How does a binder grip a surface where greasy side chains lie beside charged, polar loops? It has to cover the hydrocarbon without stranding groups that need water or a hydrogen-bond partner. That is the problem posed by this site on a thiamin pyrophosphokinase thiamin-binding domain-containing protein from Candidatus Atribacteria bacterium 4572_76.

Target sequence: MTAFIKEPGLEMGIIEREKIFFRKIGAGLSLIPLDEKVSGVTITGCKYSLEAGSLLRYKTRGISNIIEQEKAVITVENGLLSYVLNNDISSSTIPD

Starting nanobody: QVQLQESGGGLVQAGDSLRLSCTTSGSTSNIFLIGWFRQAPGEEREFGASIFINGSTYYADSVKGRFTISRDNAKNTVYLQMNSLKAEDTAVYYCAAWGFDPDNPHDVVEYWGQGTQVTVSS

The predicted pose of the binder on its target:
């Protein structure tokens, strides 16, 4: 059995084929291609959708999304795609 | 404004080990991912290894078991320990980092170093 430790409010990892997020409405979701081009990317349940599109590593600025449905799904056909999910992206958060 | 500086490259023999360093400076508090990539002549830049701020690591299959990525937060440095080097590991090695944009924290910014040459002779 493997225990995983994550930063408070942040989840991060690799999407090789599919990643499903449940009950994350309002979270920020950023996708970062590790290969130069990641292809066959489908995004559902987020503010910005994608159907079998491509993500390029050199255009990571603006690959920011927001989860809007109870189930959000990211699938990838080719390439390594990393993600960071920020549960603390709420506009009501007050930094100290 | 994040700067990355690679060091530790050079000429070695097949079977040798080499440790690369990537030193980060500037506004580094928003960095959540640092990785090593490599590019052989005539090839695309290839992912090698990455380390997340939470300590999780990931490796390309071609280097898994031979390369180890690690982080020394006190020195703002990420290391790539390369063991059992092969001729096919010859490449320019680049450090890259990803962080949240301090002016637009929903956005991610990407930073690259200039690269360090590793040459493995047979």
């Amino acid at each position: 059995m493997t225990a995983f430790i994550k930063e408070p409010g942040l989840e991060m990892g690799i999407i090789e084929r599919e990643k499903i997020f449940f009950r994350k409405i309002g979270a920020g979701l950023s996708l970062i291609p590790l290969d130069e081009k990641v292809s066959g990317v489908t995004i559902t349940g987020c503010k910005y959708s994608l159907e079998a599109g491509s993500l390029l590593r050199y255009k990571t600025r603006g690959i920011s999304n927001i989860i809007e449905q109870e189930k959000a799904v990211i699938t990838v056909e080719n390439g390594l795609l990393s993600y960071v999910l920020n549960n603390d992206i709420s506009s009501s958060t007050i930094p100290d | 404004q994040v700067q990355l500086q690679e060091s530790g490259g050079g000429l070695v023999q097949a079977g040798d080990s080499l440790r690369l360093s990537c030193t980060t400076s500037g506004s580094t508090s928003n960095i959540f991912l640092i990785g090593w990539f490599r590019q052989a002549p005539g090839e695309e830049r290839e992912f090698g290894a990455s380390i997340f701020i939470n300590g999780s690591t990931y490796y390309a299959d071609s280097v898994k078991g031979r390369f180890t990525i690690s982080r020394d937060n006190a020195k703002n440095t990420v290391y790539l320990q390369m063991n059992s080097l092969k001729a096919e590991d010859t490449a320019v090695y680049y450090c890259a980092a990803w962080g949240f944009d301090p002016d637009n924290p929903h956005d991610v910014v990407e930073y690259w170093g200039q690269g360090t040459q590793v040459t493995v002779s047979s």

Every structure and every effect on binding here comes from computation, not experiment. Nanobody residues are numbered sequentially, and all swaps are in the binder.

## Candidate 1: F52W/I53F

As long as F52W/I53F is included, the binder is predicted to outbind the starting design. In CDR2, I53 reached only target M12, whereas F53 spreads across target F4, I5, L10, E11 and M12. W52 keeps target M12 and S82, trading G13 and I14 for V84. The pose shifts, bringing binder I31 and I34 against target F4. Broader nonpolar burial is the likely benefit, and the pair becomes the running best.

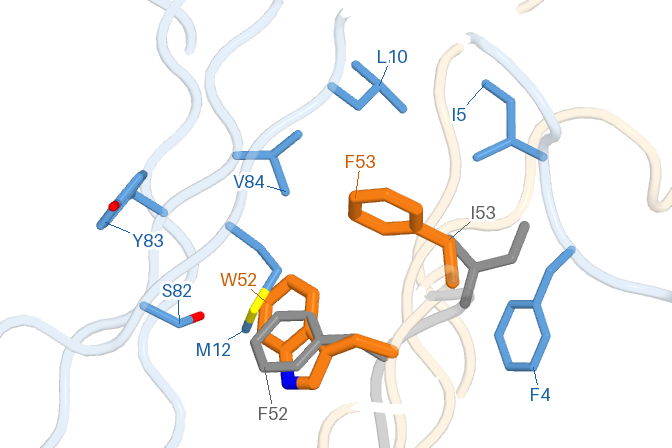
F52W/I53F near target F4, I5, L10, M12 and V84, with old side chains gray, new ones orange and target residues blue. Dashes in these pictures mark polar contacts in a single prediction; the discussion ignores those that don't recur across predictions.

## Candidate 2: S29N/I31L/E110D

The S29N/I31L/E110D substitution enhances predicted affinity. In CDR1, L31 keeps the backbone hydrogen bond to target I5 and packs on target A3 instead of F4. Binder positions 29 and 110 only graze the target, before and after. These small differences don't explain the gain, but all three swaps carry forward.

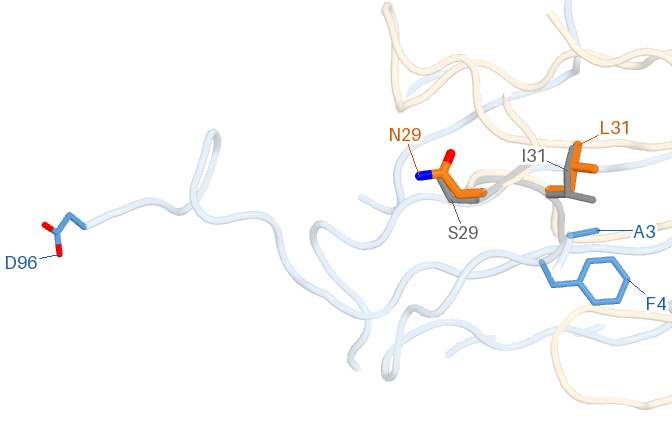
I31L and S29N near target A3, F4 and D96.

## Candidate 3: T28I/L31F

Against the running best, T28I/L31F loses heavily on predicted affinity. Both CDR1 positions had rested on target A3; in the shifted pose neither holds a steady contact, and the backbone bond to target I5 is gone. Extra bulk may keep the two backbones from pairing.

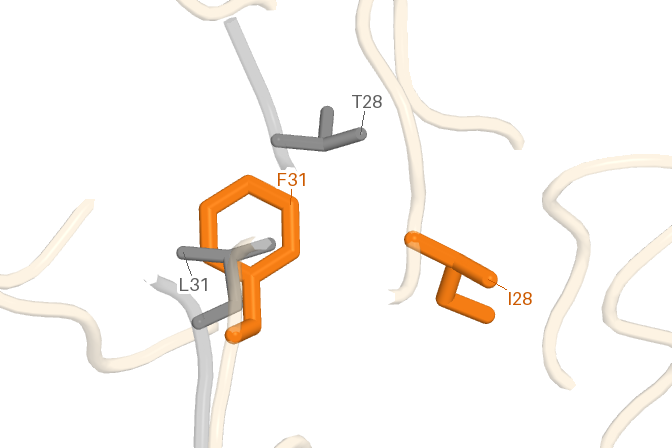
T28I/L31F with the old binder laid onto the new pose, and no target residue close enough to draw.

## Candidate 4: V108R/D110Q

The V108R/D110Q variant is a better predicted binder than the running best. In CDR3, V108 offered only a backbone bond to target G62. R108 hydrogen-bonds to target S30 and T60 and packs on I63. Q110, replacing an aspartate that brushed target T60, packs against it and bonds to the target R57 backbone. Long hydrogen-bond donors seem to suit this polar loop, and both join the running best.

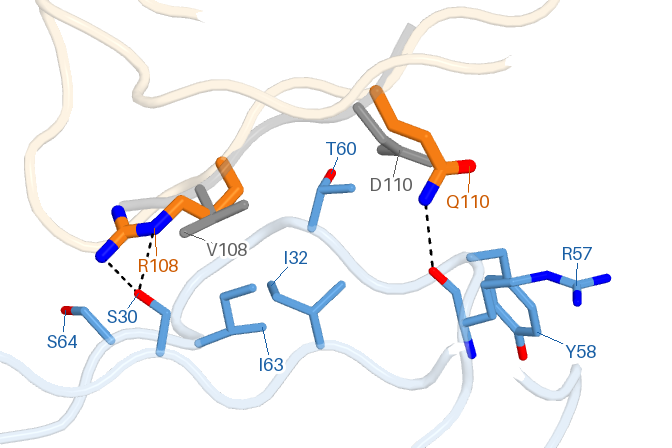
V108R/D110Q near target S30, R57, T60 and I63.

## Candidate 5: F53Y/N54K

The binder bearing F53Y/N54K is expected to stick far worse than the running best. F53 lay across the target's oily patch, with N54 just skimming target M12. The variant has no reliable pose, so a penalty for placing a hydroxyl or a charge there is only a guess.

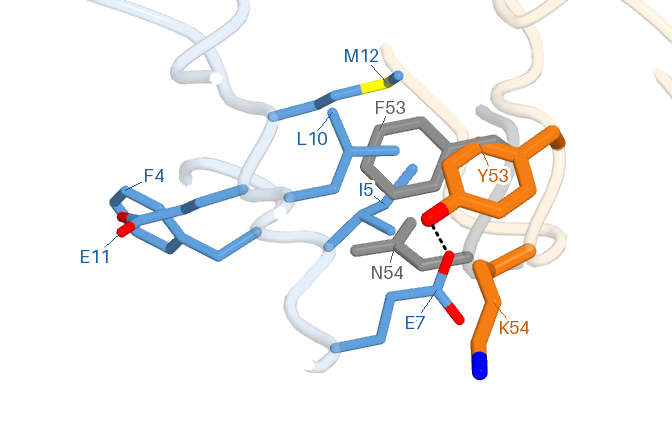
F53Y/N54K near target F4, I5, L10 and M12.

## Candidate 6: L31Q/I51V

Per the model, binding after L31Q/I51V moves sharply downward from the running best. There, L31 packs on target F4, which I51 hardly reaches. No trustworthy pose emerges, but a polar amide is plausibly a poor replacement for leucine beside an aromatic ring.

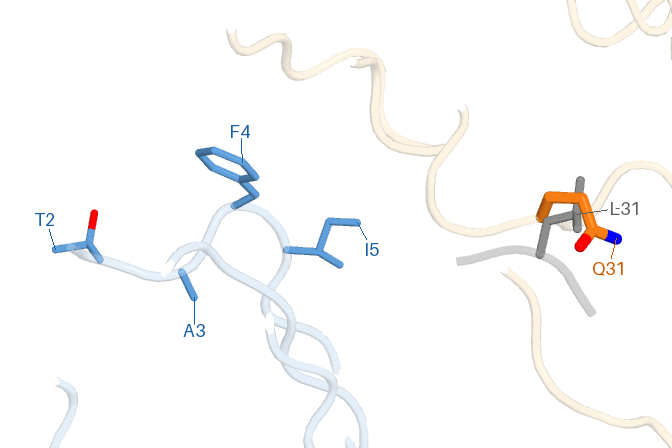
L31Q near target T2, A3, F4 and I5.

## Candidate 7: N29L/F53Y

With N29L/F53Y included, the binder is predicted to fall far short of the running best. L29 packs on target M1, T2 and A3, more than asparagine managed. Y53 retains most of phenylalanine's contacts and adds a bond to the target L10 backbone. Those local changes don't explain the drop, though binder H106, over in CDR3, loses its backbone pairing with target G62, I63 and S64.

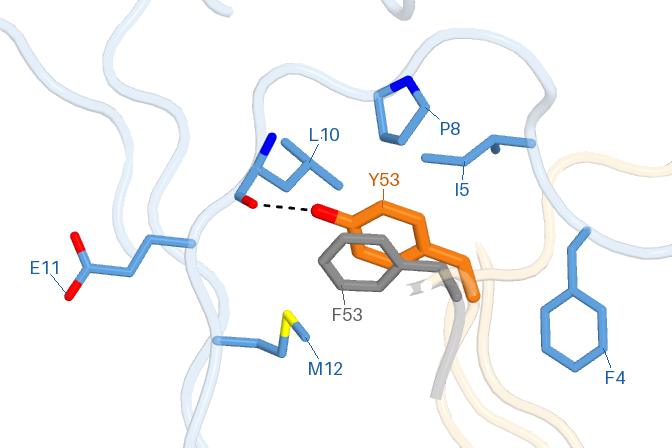
F53Y near target F4, I5, P8, L10 and M12.

## Candidate 8: D107T/R108K

The D107T/R108K substitution greatly reduces predicted affinity. D107 had packed on target R61 and bonded to the G62 backbone; T107 holds nothing steadily. K108 gives up arginine's contacts and lands on target I14 in a different pose. Positive charge alone apparently cannot anchor this pair to the loop.

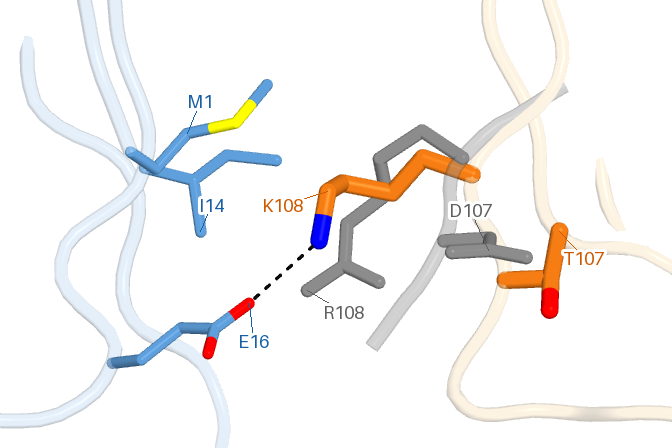
R108K and D107T near target M1, I14 and E16, with the old binder laid onto the new pose.

## Candidate 9: Y58L/Q110D

Against the running best, Y58L/Q110D loses badly on computed affinity. Binder Y58 had covered target I14 and L80 while bonding to E16, and Q110 had bonded to the target R57 backbone. No pose is dependable, but neither new side chain can donate a hydrogen bond, which may matter.

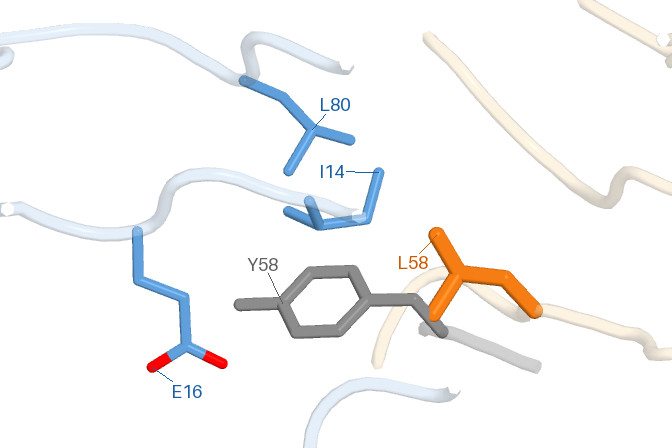
Y58L near target I14, E16 and L80.

## Candidate 10: I34V/F100S

The I34V/F100S variant is a much worse predicted binder than the running best. I34 in CDR1 sat on target F4, and F100 in CDR3 on target I5 and L10. Shrinking both probably leaves nonpolar surface uncovered, though the pose is too uncertain to tell.

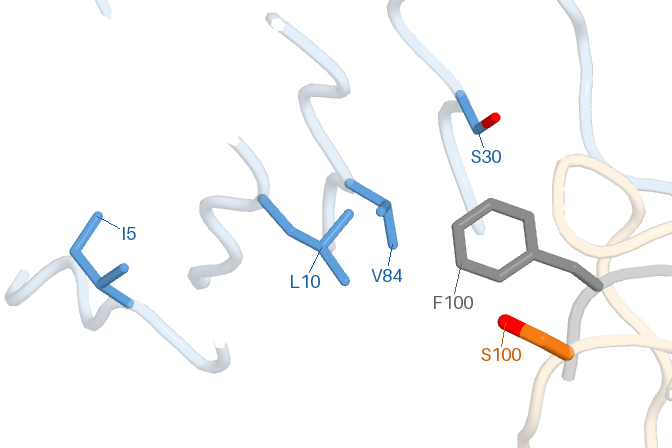
F100S near target I5, L10, S30 and V84.

## Candidate 11: T28Y/I51K/W98A

The binder bearing T28Y/I51K/W98A is expected to stick much less well than the running best. There, T28 pairs backbones with target M1 and A3, I51 is peripheral, and W98 lies against target I32 and R57. With no credible pose, the added bulk, new charge and missing ring all remain possible causes.

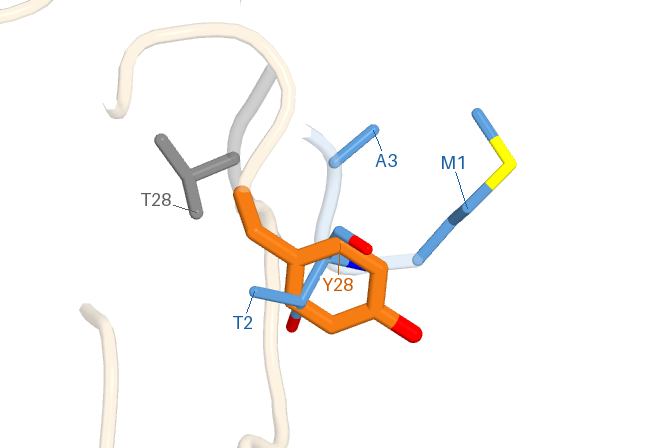
T28Y near target M1, T2 and A3, with the variant laid onto the earlier design's pose.

## Candidate 12: F100M/D107E

Modelled binding after F100M/D107E moves downward from the running best. M100 keeps target I5 but loses L10. E107 only grazes target R61 and drops the bond to G62, while binder H106 loses its backbone pairing. Both swaps conserve general chemistry, so shape and length probably count too.

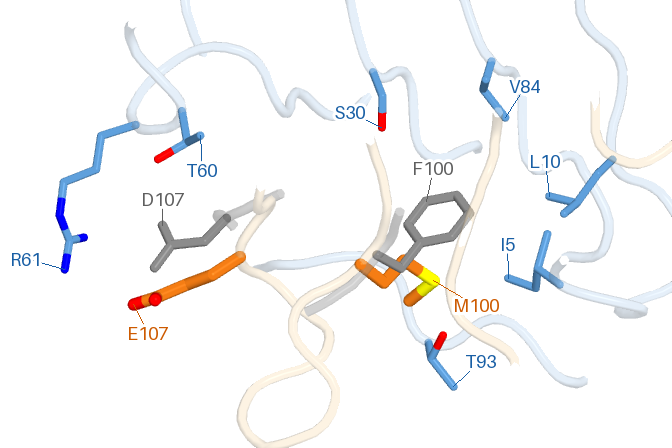
F100M/D107E near target I5, L10, T60 and R61.

## Candidate 13: I34R/R108K

With I34R/R108K included, the binder is predicted to underperform the running best by a wide margin. R34 abandons target F4, an unlikely partner for a buried charge. K108 still bonds to target S30 but loses T60 and I63. The pose shifts, and binder L31 also lets go of target F4 and I5.

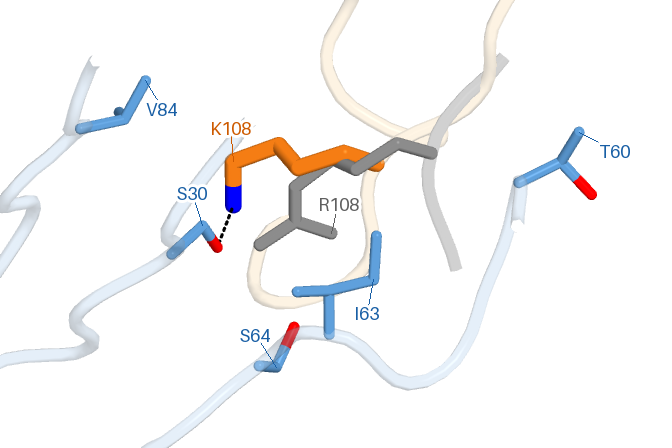
R108K near target S30, T60, I63 and V84.

## Candidate 14: T28V/F53L

The T28V/F53L substitution sharply reduces computed affinity. As the pose shifts, V28 loses the backbone bonds to target M1 and A3. L53 keeps target I5 and M12 and reaches E7, but misses F4, L10 and E11. Leucine, though greasy, seems unable to span the patch as a flat ring does.

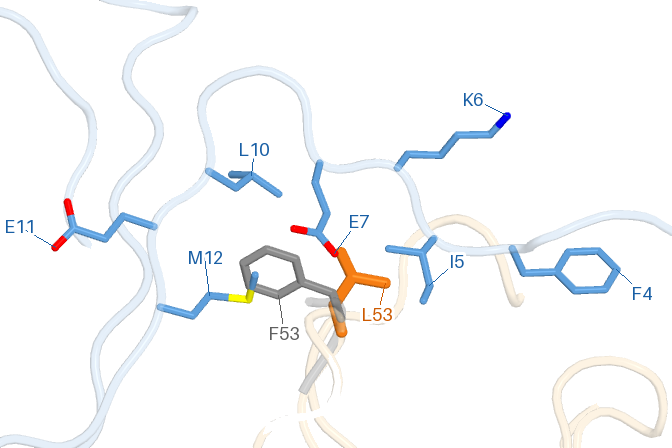
F53L near target F4, I5, E7, L10 and M12.

## Candidate 15: F53K/R108S

Against the running best, F53K/R108S loses heavily on predicted affinity. The pose shifts, leaving K53 in only glancing contact with target M12, while S108 skims the target loop without arginine's hydrogen bonds. Lysine is probably too polar for the first site, and serine too short for the second.

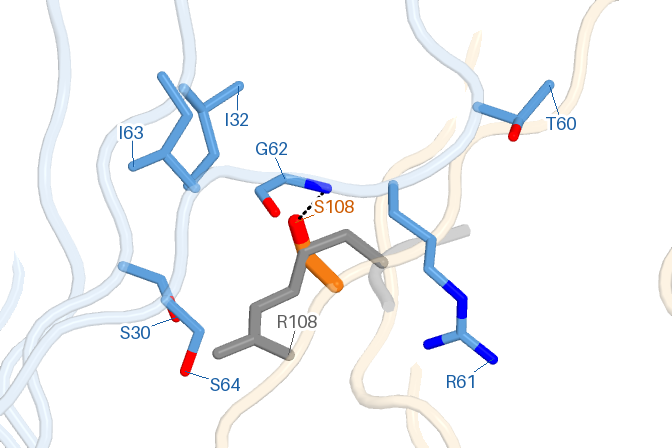
R108S near target S30, T60, R61 and I63.

## Candidate 16: L31I/W52F/F53I

The L31I/W52F/F53I variant is a far worse predicted binder than the running best. These are the starting residues: F52 returns to target G13 and I14, I53 retreats to M12 alone, and I31 loses F4 and I5 in a shifted pose. The improved CDR3 seems unable to compensate.

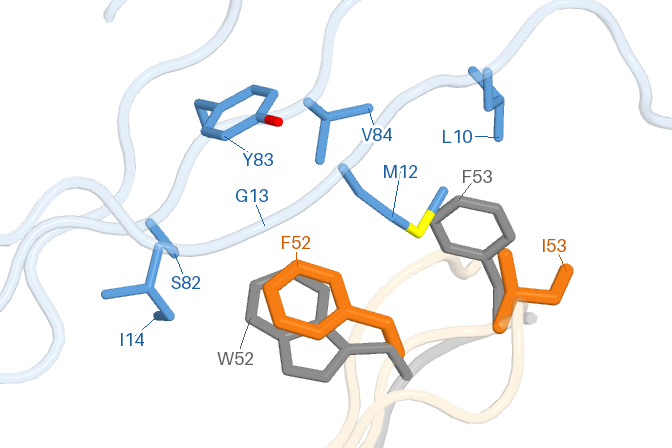
W52F/F53I near target L10, M12, I14 and S82.

## Candidate 17: L33F/Y58L

The binder bearing L33F/Y58L is expected to stick far worse than the running best. F33 packs on target L34, which leucine merely brushed. Binder L58 keeps target I14 but loses L80 and the bond to E16, and H106 loses backbone bonds. As in candidate 9, leucine may lack the reach and hydroxyl this spot needs.

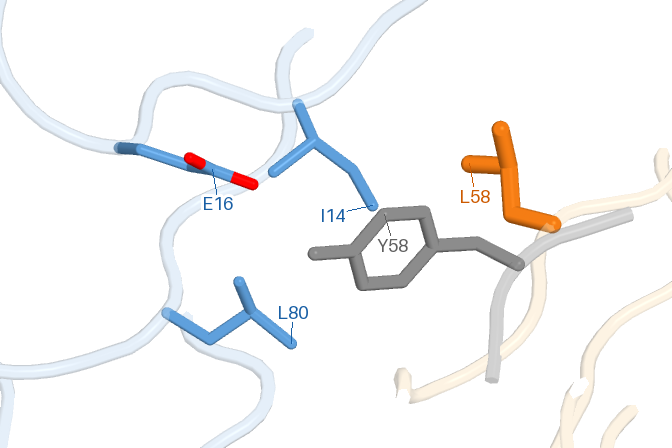
Y58L near target I14, E16 and L80.

## What the target wants

The overall best is candidate 4, which differs from the start by S29N/I31L/F52W/I53F/V108R/E110Q and is predicted to bind far better, with a confidently modelled interface.

Its sequence: QVQLQESGGGLVQAGDSLRLSCTTSGSTNNLFLIGWFRQAPGEEREFGASIWFNGSTYYADSVKGRFTISRDNAKNTVYLQMNSLKAEDTAVYYCAAWGFDPDNPHDRVQYWGQGTQVTVSS

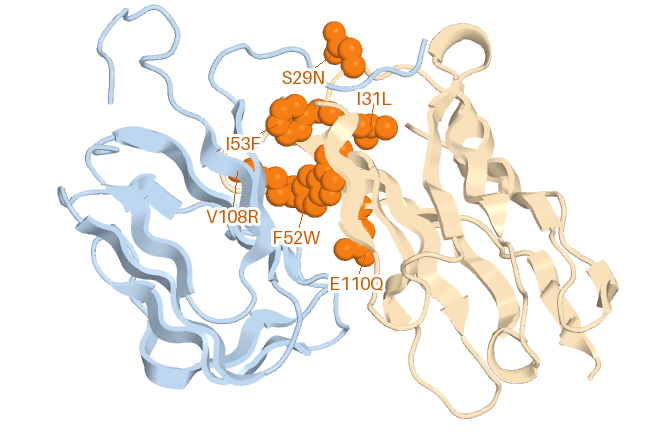
The final complex, with the target pale blue, the binder pale orange and side chains that differ from the start as orange spheres.

Swaps always came in groups, so each position's role is an inference. The predictions favor aromatic cover for the target's nonpolar patch: binder F53 across F4, I5, L10 and M12, flanked by binder W52 and F100. In CDR1, they favor aliphatic L31 and I34 against target F4, with T28 pairing backbones at the target's N-terminus.

Along the target loop from R57 to S64, they favor hydrogen bonding from the binder's H106 backbone, a short acid at 107, arginine at 108 and glutamine at 110. Binder Y58 supplies a ring for target I14 and L80 and a hydroxyl for E16.

They argue against polar or charged groups at binder positions 31, 34 and 53, against trimming the interface rings, and against trusting lookalikes such as lysine for R108 or tyrosine for F53.